Shaping a minibinder against ribosomal protein eL30

The target is eL30, an archaeal protein of the large ribosomal subunit, and the binder is a helical miniprotein of 87 residues. All structures and outcomes here are computed, not measured.

Target: MNREDIRKELKKILNTGKVYYGVKQARKAIDRGEAKLIIVADNCPEKEEVQNWNIPKIMFDGDGIELGALCGKPFNVSVLTIVDEGEGRLLRMVK

Starting binder: SEEEELLEEYLQEEEYESEQKLIQRILKSLGPEAYEQYNDLFDMDEYEYKYFKAALKKHAKNPEEKKAVEKLFKAFEEDLKEQEQQQ

The two are predicted to dock like this:
């Protein structure tokens, strides 16, 4: 899965869906059963833990600065949690 | 045109990345502990956030660093407010 495919669908998700930012927020969303999919930066400090979570995940080919920028944010994002895709169709691209 | 819109999106992403590199420089000047602790702002508690915000503002040395710091906190606080209204 390339960055352009992620960018396209993520724009739709950000505009019409619901996301959380952060590893602790991801943990909480998974515990609450809200998490549908997570996107993980390649330099995520908790990468080993996150890789073992039983949730669909995309290992993003970029660091947290790049993932934040892709989300249209001027802050670092180590994990992005998708709760509601809205009009986006990113989950179907994950196997 | 679609080409112009796509270029604008890429330029915006590059600007955000460039500004975050300035933030990383400030964090390094605070010491390795501060730099290594930088993570997602939503994971910080209120006390951690207030300290982090004060430290970055104090150590921004030039107009571009100050702008990056202000933009960072403005964006986060807007997103936090929106998240609180949804709950």

The binder's first helix runs past target Arg7, Ile65 and Ala69. Its second helix and the following loop meet target Asn76 and the stretch from Tyr21 to Gln25, while its fourth helix lies against target Lys73, Pro74 and Phe75. Each trial mutates the baseline, the best binder so far, and is compared with it.

Problem: Binder Tyr16 rests on target Ala69, Gly72, Lys73 and Pro74. What does Y16S do?

Solution: The calculation disfavors it. Serine keeps Ala69 and hydrogen-bonds to the Lys73 backbone, but that apparently cannot replace the ring's broad coverage.

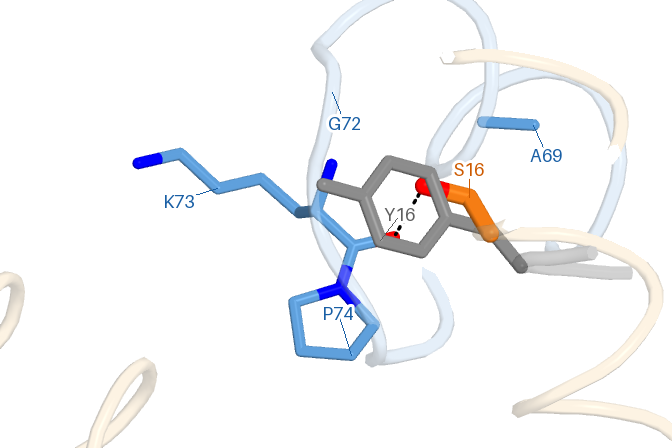
Y16S beside target Ala69, Gly72, Lys73 and Pro74, with the old side chain gray, the new one orange and the target blue. Dashes in these pictures mark polar contacts in a single prediction; the discussion ignores those that don't recur across predictions.

Problem: Binder Gln20 touches target Ile65, Pro74 and Phe75, bonding to the Pro74 backbone, and binder Asp79 forms a salt bridge with target Lys73. How do Q20Y and D79P fare together?

Solution: They are predicted to be severely damaging, and no reliable complex emerges. Tyrosine may crowd the interface, or proline may disrupt the fourth helix.

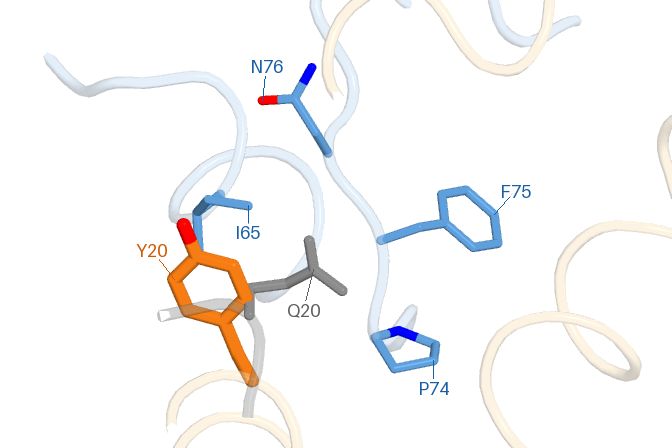
Q20Y near target Ile65, Pro74, Phe75 and Asn76.

Problem: Binder Tyr10, in the first helix, lies against target Glu4 and Arg7 and hydrogen-bonds to both. What follows from Y10N?

Solution: The mutant is inferior by the score. Asparagine only grazes Arg7, probably being too short to bridge the gap.

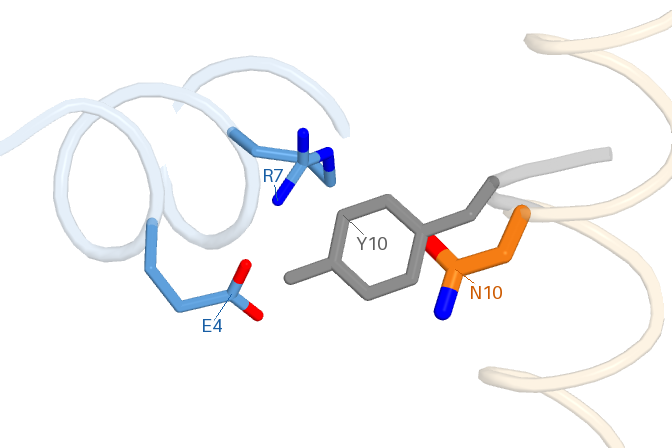
Y10N with target Glu4 and Arg7.

Problem: Binder Tyr38, in the second helix, touches target Asn76 and hydrogen-bonds to its backbone. What happens with Y38F?

Solution: It is predicted to be tolerated, though the baseline stays. Phenylalanine makes no consistent target contact, but binder Asn39 gains a hydrogen bond to Asn76, perhaps compensating.

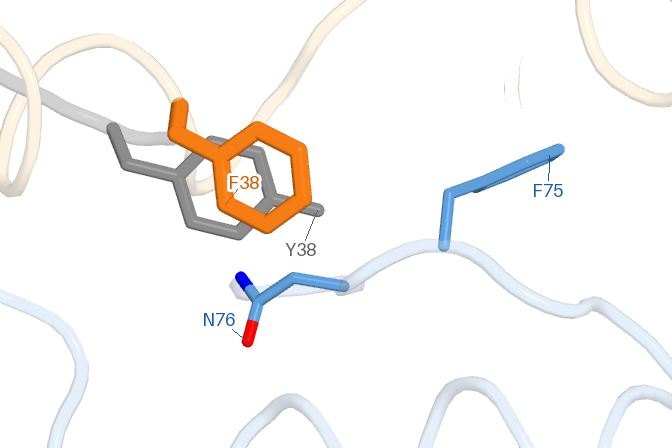
Y38F with target Phe75 and Asn76.

Problem: Binder Gln20 sits against target Ile65, Pro74 and Phe75. In the loop, binder Asp40 touches target Gly22, Val77 and Ser78, bonding to the Ser78 backbone. What do Q20A and D40Q do together?

Solution: The pair is disfavored by the calculation. Ala20 keeps only Ile65, Gln40 merely brushes target Glu46, and binder Tyr10 loses its hydrogen bonds. Either mutation could be responsible.

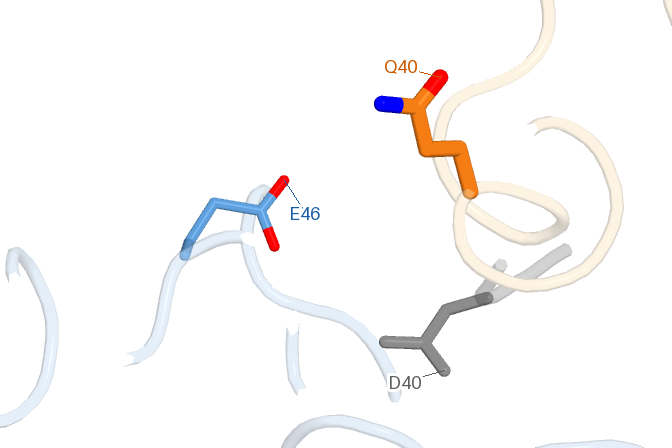
D40Q near target Glu46, with the old binder overlaid on the new pose.

Problem: Starting again from binder Asp40 and its bond to the target Ser78 backbone, how does D40T fare?

Solution: It is predicted to be damaging. Threonine touches target Pro45 instead of the former partners, suggesting that the short carboxylate positions this loop.

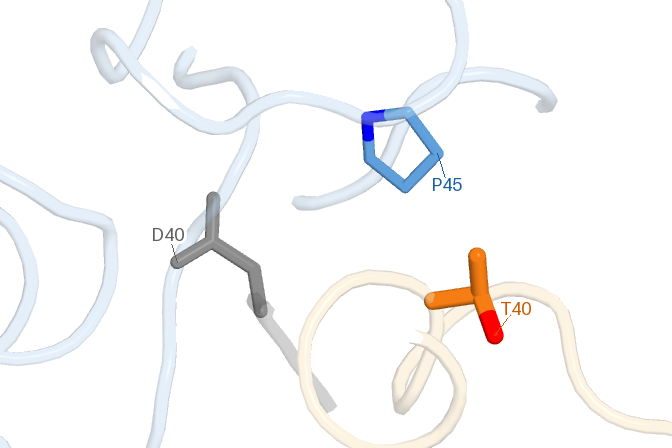
D40T near target Pro45, with the old binder overlaid on the new pose.

Problem: Binder Glu13, in the first helix, forms a salt bridge with target Arg7 and touches Ala69. Binder Phe76, in the fourth, leans on target Phe75. What comes of E13Q with F76M?

Solution: The calculation strongly disfavors them. Gln13 keeps Ala69 and Met76 keeps Phe75, but the salt bridge disappears, along with binder Tyr10's hydrogen bonds. Losing the charge, the ring or both may explain it.

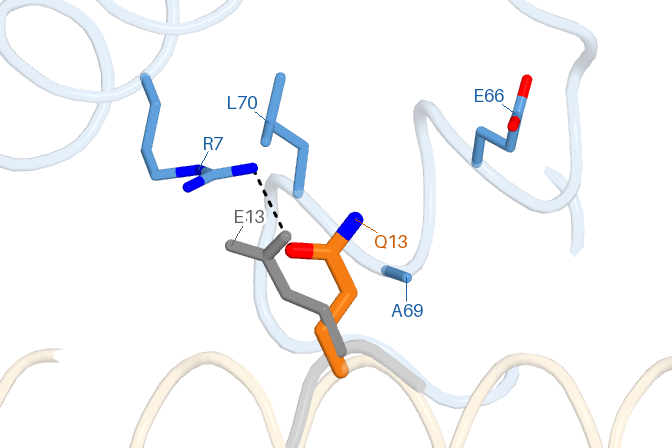
E13Q with target Arg7, Glu66, Ala69 and Leu70.

Problem: E13R reverses the charge of the binder residue paired with target Arg7. What is the result?

Solution: By the score, it is inferior. Arg13 scarcely reaches target Ala69, and binder Tyr10 again loses its hold on Arg7. The site seems to need the opposite charge.

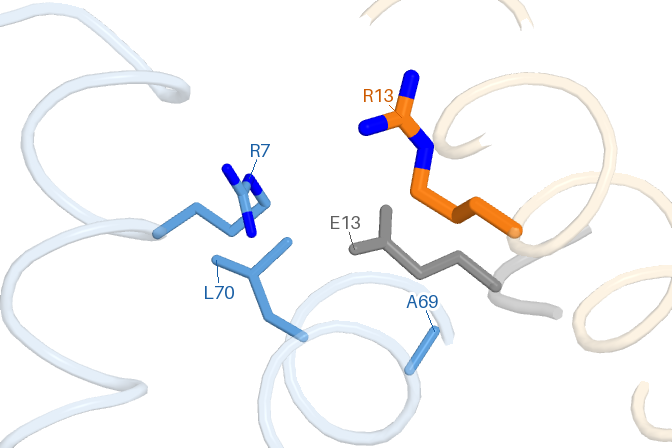
E13R with target Arg7, Ala69 and Leu70.

Problem: Binder Leu72, in the fourth helix, presses on target Phe75. How does L72V compare?

Solution: It is disfavored by the calculation. Valine touches target Pro74 instead, probably lacking the reach to cover Phe75.

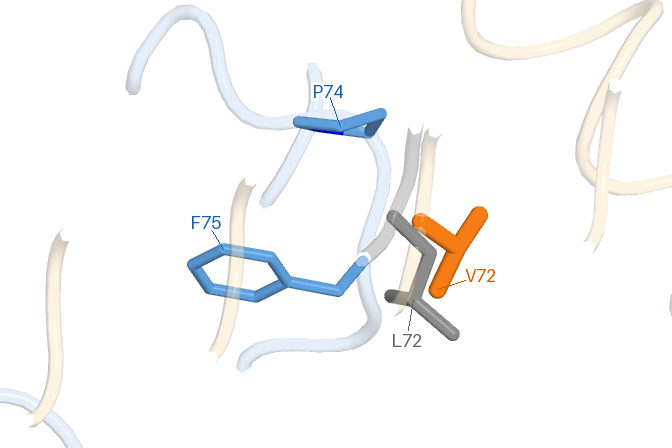
L72V with target Pro74 and Phe75.

Problem: Binder Asp40 bonds to the target Ser78 backbone, and binder Leu72 meets target Phe75. What do D40R and L72F do together?

Solution: The combination is predicted to be damaging. Phe72 keeps Phe75, while Arg40 only skims target Pro45 and Glu46. Given D40T, losing the aspartate is a plausible cause, though not isolated here.

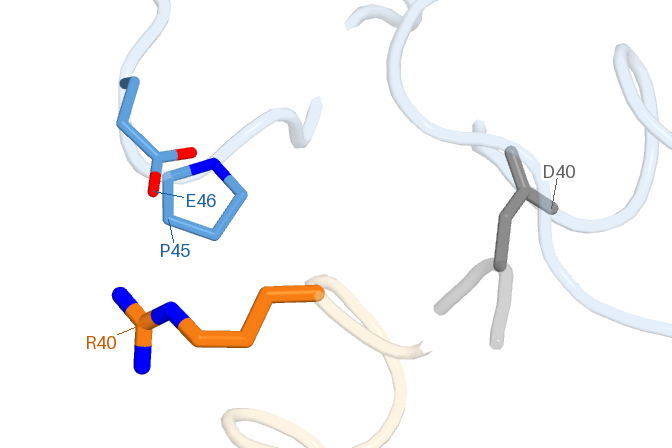
D40R near target Pro45 and Glu46, with the old binder overlaid on the new pose.

Problem: Binder Glu13 contacts both the charged Arg7 and the nonpolar Ala69 of the target. What does E13F do?

Solution: This mutant is inferior by the score. The ring covers target Ala69 and Leu70, and binder Glu9 pairs with Arg7, but binder Tyr10's hydrogen bonds vanish. All the replacements at 13 share that loss, suggesting that the glutamate organizes this corner.

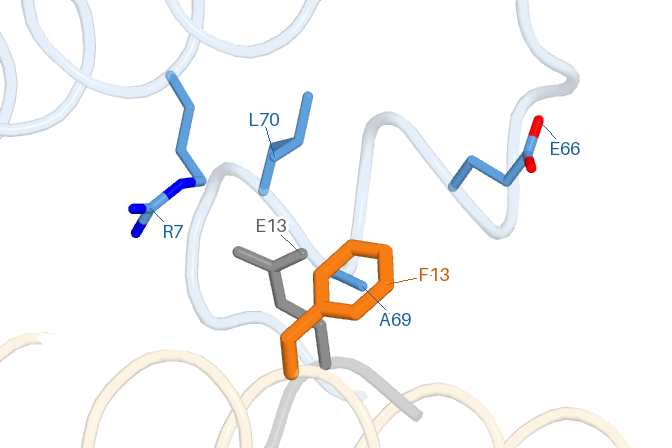
E13F with target Arg7, Glu66, Ala69 and Leu70.

Problem: Binder Gln20 contacts target Ile65, Pro74 and Phe75, while binder Asn39, in the second helix, hardly meets target Asn76 and Ser78. How do Q20A and N39M fare together?

Solution: The calculation favors them, and both enter the baseline. Ala20 keeps only Ile65. Met39 lies across target Asn43, Pro45 and Asn76, and its backbone hydrogen-bonds to Asn76 and Ser78. The long, nonpolar side chain plausibly fills unused space, although neither mutation is tested alone.

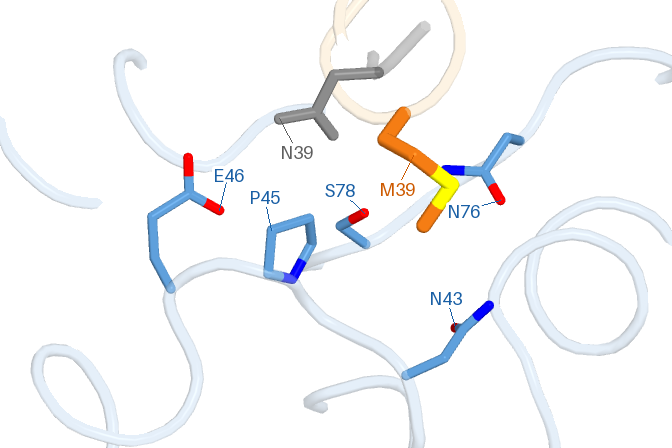
N39M with target Asn43, Pro45, Glu46, Asn76 and Ser78.

Problem: Binder Glu17, in the first helix, sits near the like-charged target Glu66, and binder Tyr38 now touches target Ile65 and Asn76. What follows from E17L with Y38F?

Solution: The pair is predicted to be damaging. Leu17 meets target Ile65, Glu66 and Ala69, and Phe38 keeps its partners, but binder Gln24, Leu41 and Lys71 lose contacts. Those shifts may outweigh any relief from repulsion, and the responsible mutation is unclear.

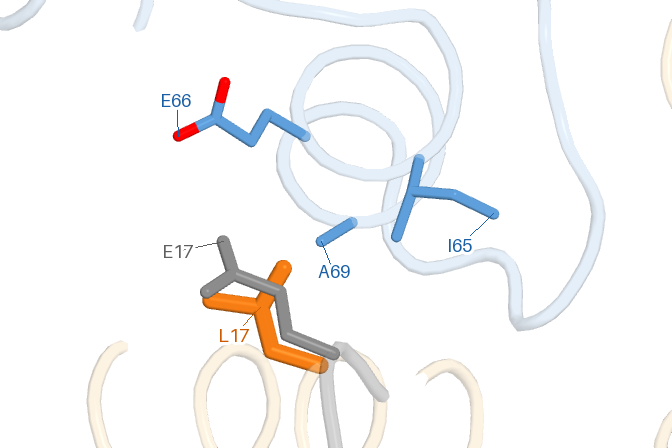
E17L with target Ile65, Glu66 and Ala69.

Problem: Binder Leu72 still rests on target Phe75. What does L72F do alone?

Solution: It is superior by the score and joins the baseline. Phe72 meets the same partner, and binder Ala20 now reaches target Pro74. A larger, aromatic surface probably covers Phe75 better, consistent with valine's poorer result.

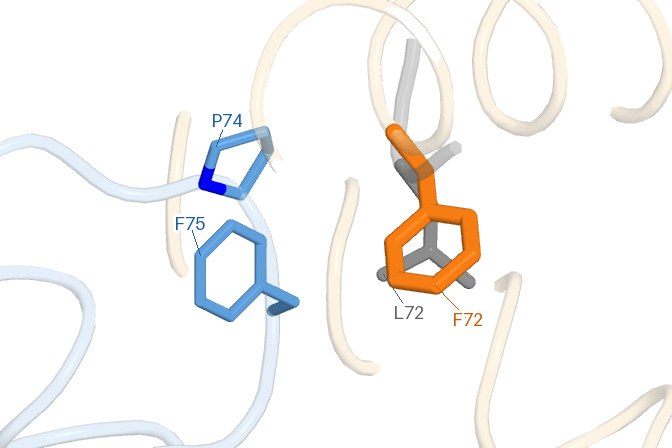
L72F with target Pro74 and Phe75.

Problem: In this baseline, binder Tyr38 touches target Phe75 and Asn76 and bonds to the Asn76 backbone. How does Y38W compare?

Solution: It is predicted to be advantageous and is kept. Tryptophan spans target Ile65, Phe75 and Asn76, bonding to Asn76 through its own backbone. Binder Asp40 gains hydrogen bonds to the backbone of target Val23 and Lys24. The broader ring likely fills this largely nonpolar patch more fully.

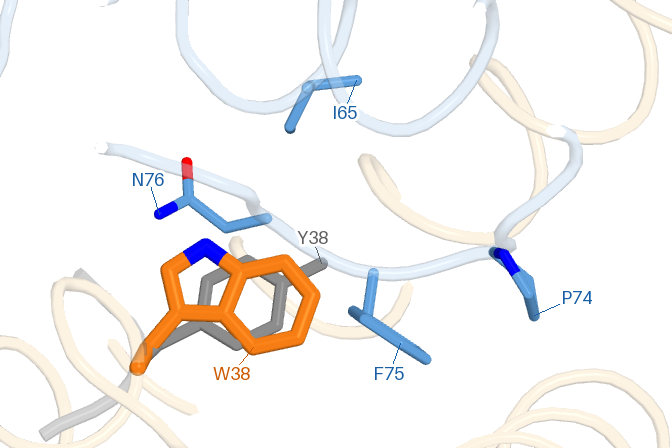
Y38W with target Ile65, Pro74, Phe75 and Asn76.

Problem: In the first helix, binder Glu9 forms a salt bridge with target Lys11, and binder Ala20 touches target Ile65 and Pro74. What do E9M and A20I do together?

Solution: They are heavily disfavored by the calculation, which finds no dependable binding arrangement. The lost charge or crowding by isoleucine could be responsible.

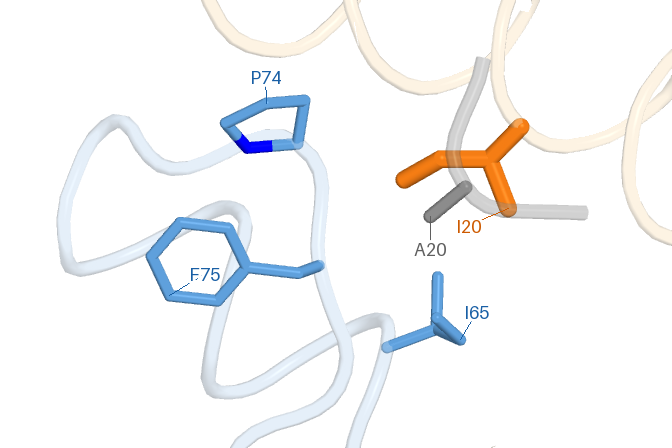
A20I near target Ile65, Pro74 and Phe75.

The best design carries Q20A, Y38W, N39M and L72F. It is far superior to the start by the score, with a confidently predicted interface.

Final binder: SEEEELLEEYLQEEEYESEAKLIQRILKSLGPEAYEQWMDLFDMDEYEYKYFKAALKKHAKNPEEKKAVEKFFKAFEEDLKEQEQQQ

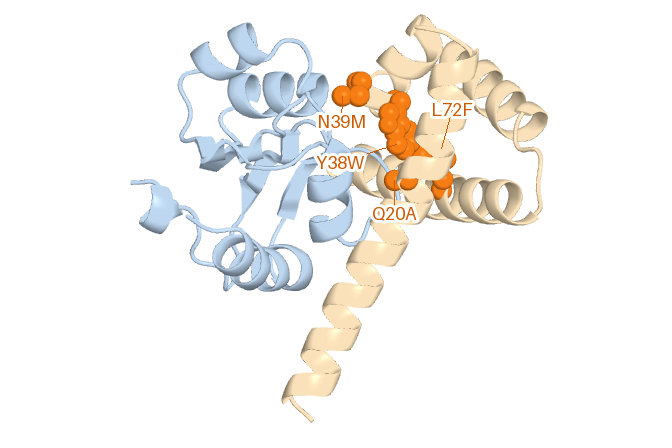
The final complex, with the target pale blue, the binder pale orange and the changed side chains as orange spheres.

The predictions favor generous nonpolar coverage around target Ile65, Pro74 and Phe75, with binder Trp38 and Phe72 joining Tyr16 and Phe76. They also favor Met39 over target Pro45, paired with a small Ala20. Around this center, they favor keeping binder Glu13 and Tyr10 at target Arg7, and Asp40 against the target backbone. Binder Glu9 and Asp79 pair with target lysines, though their individual value is untested.

The calculations argue against shrinking binder positions 10, 16 or 72 and against replacing the acids at 13 or 40. Bulky side chains at 20 and proline in the fourth helix also warrant caution, although these appear only alongside other mutations.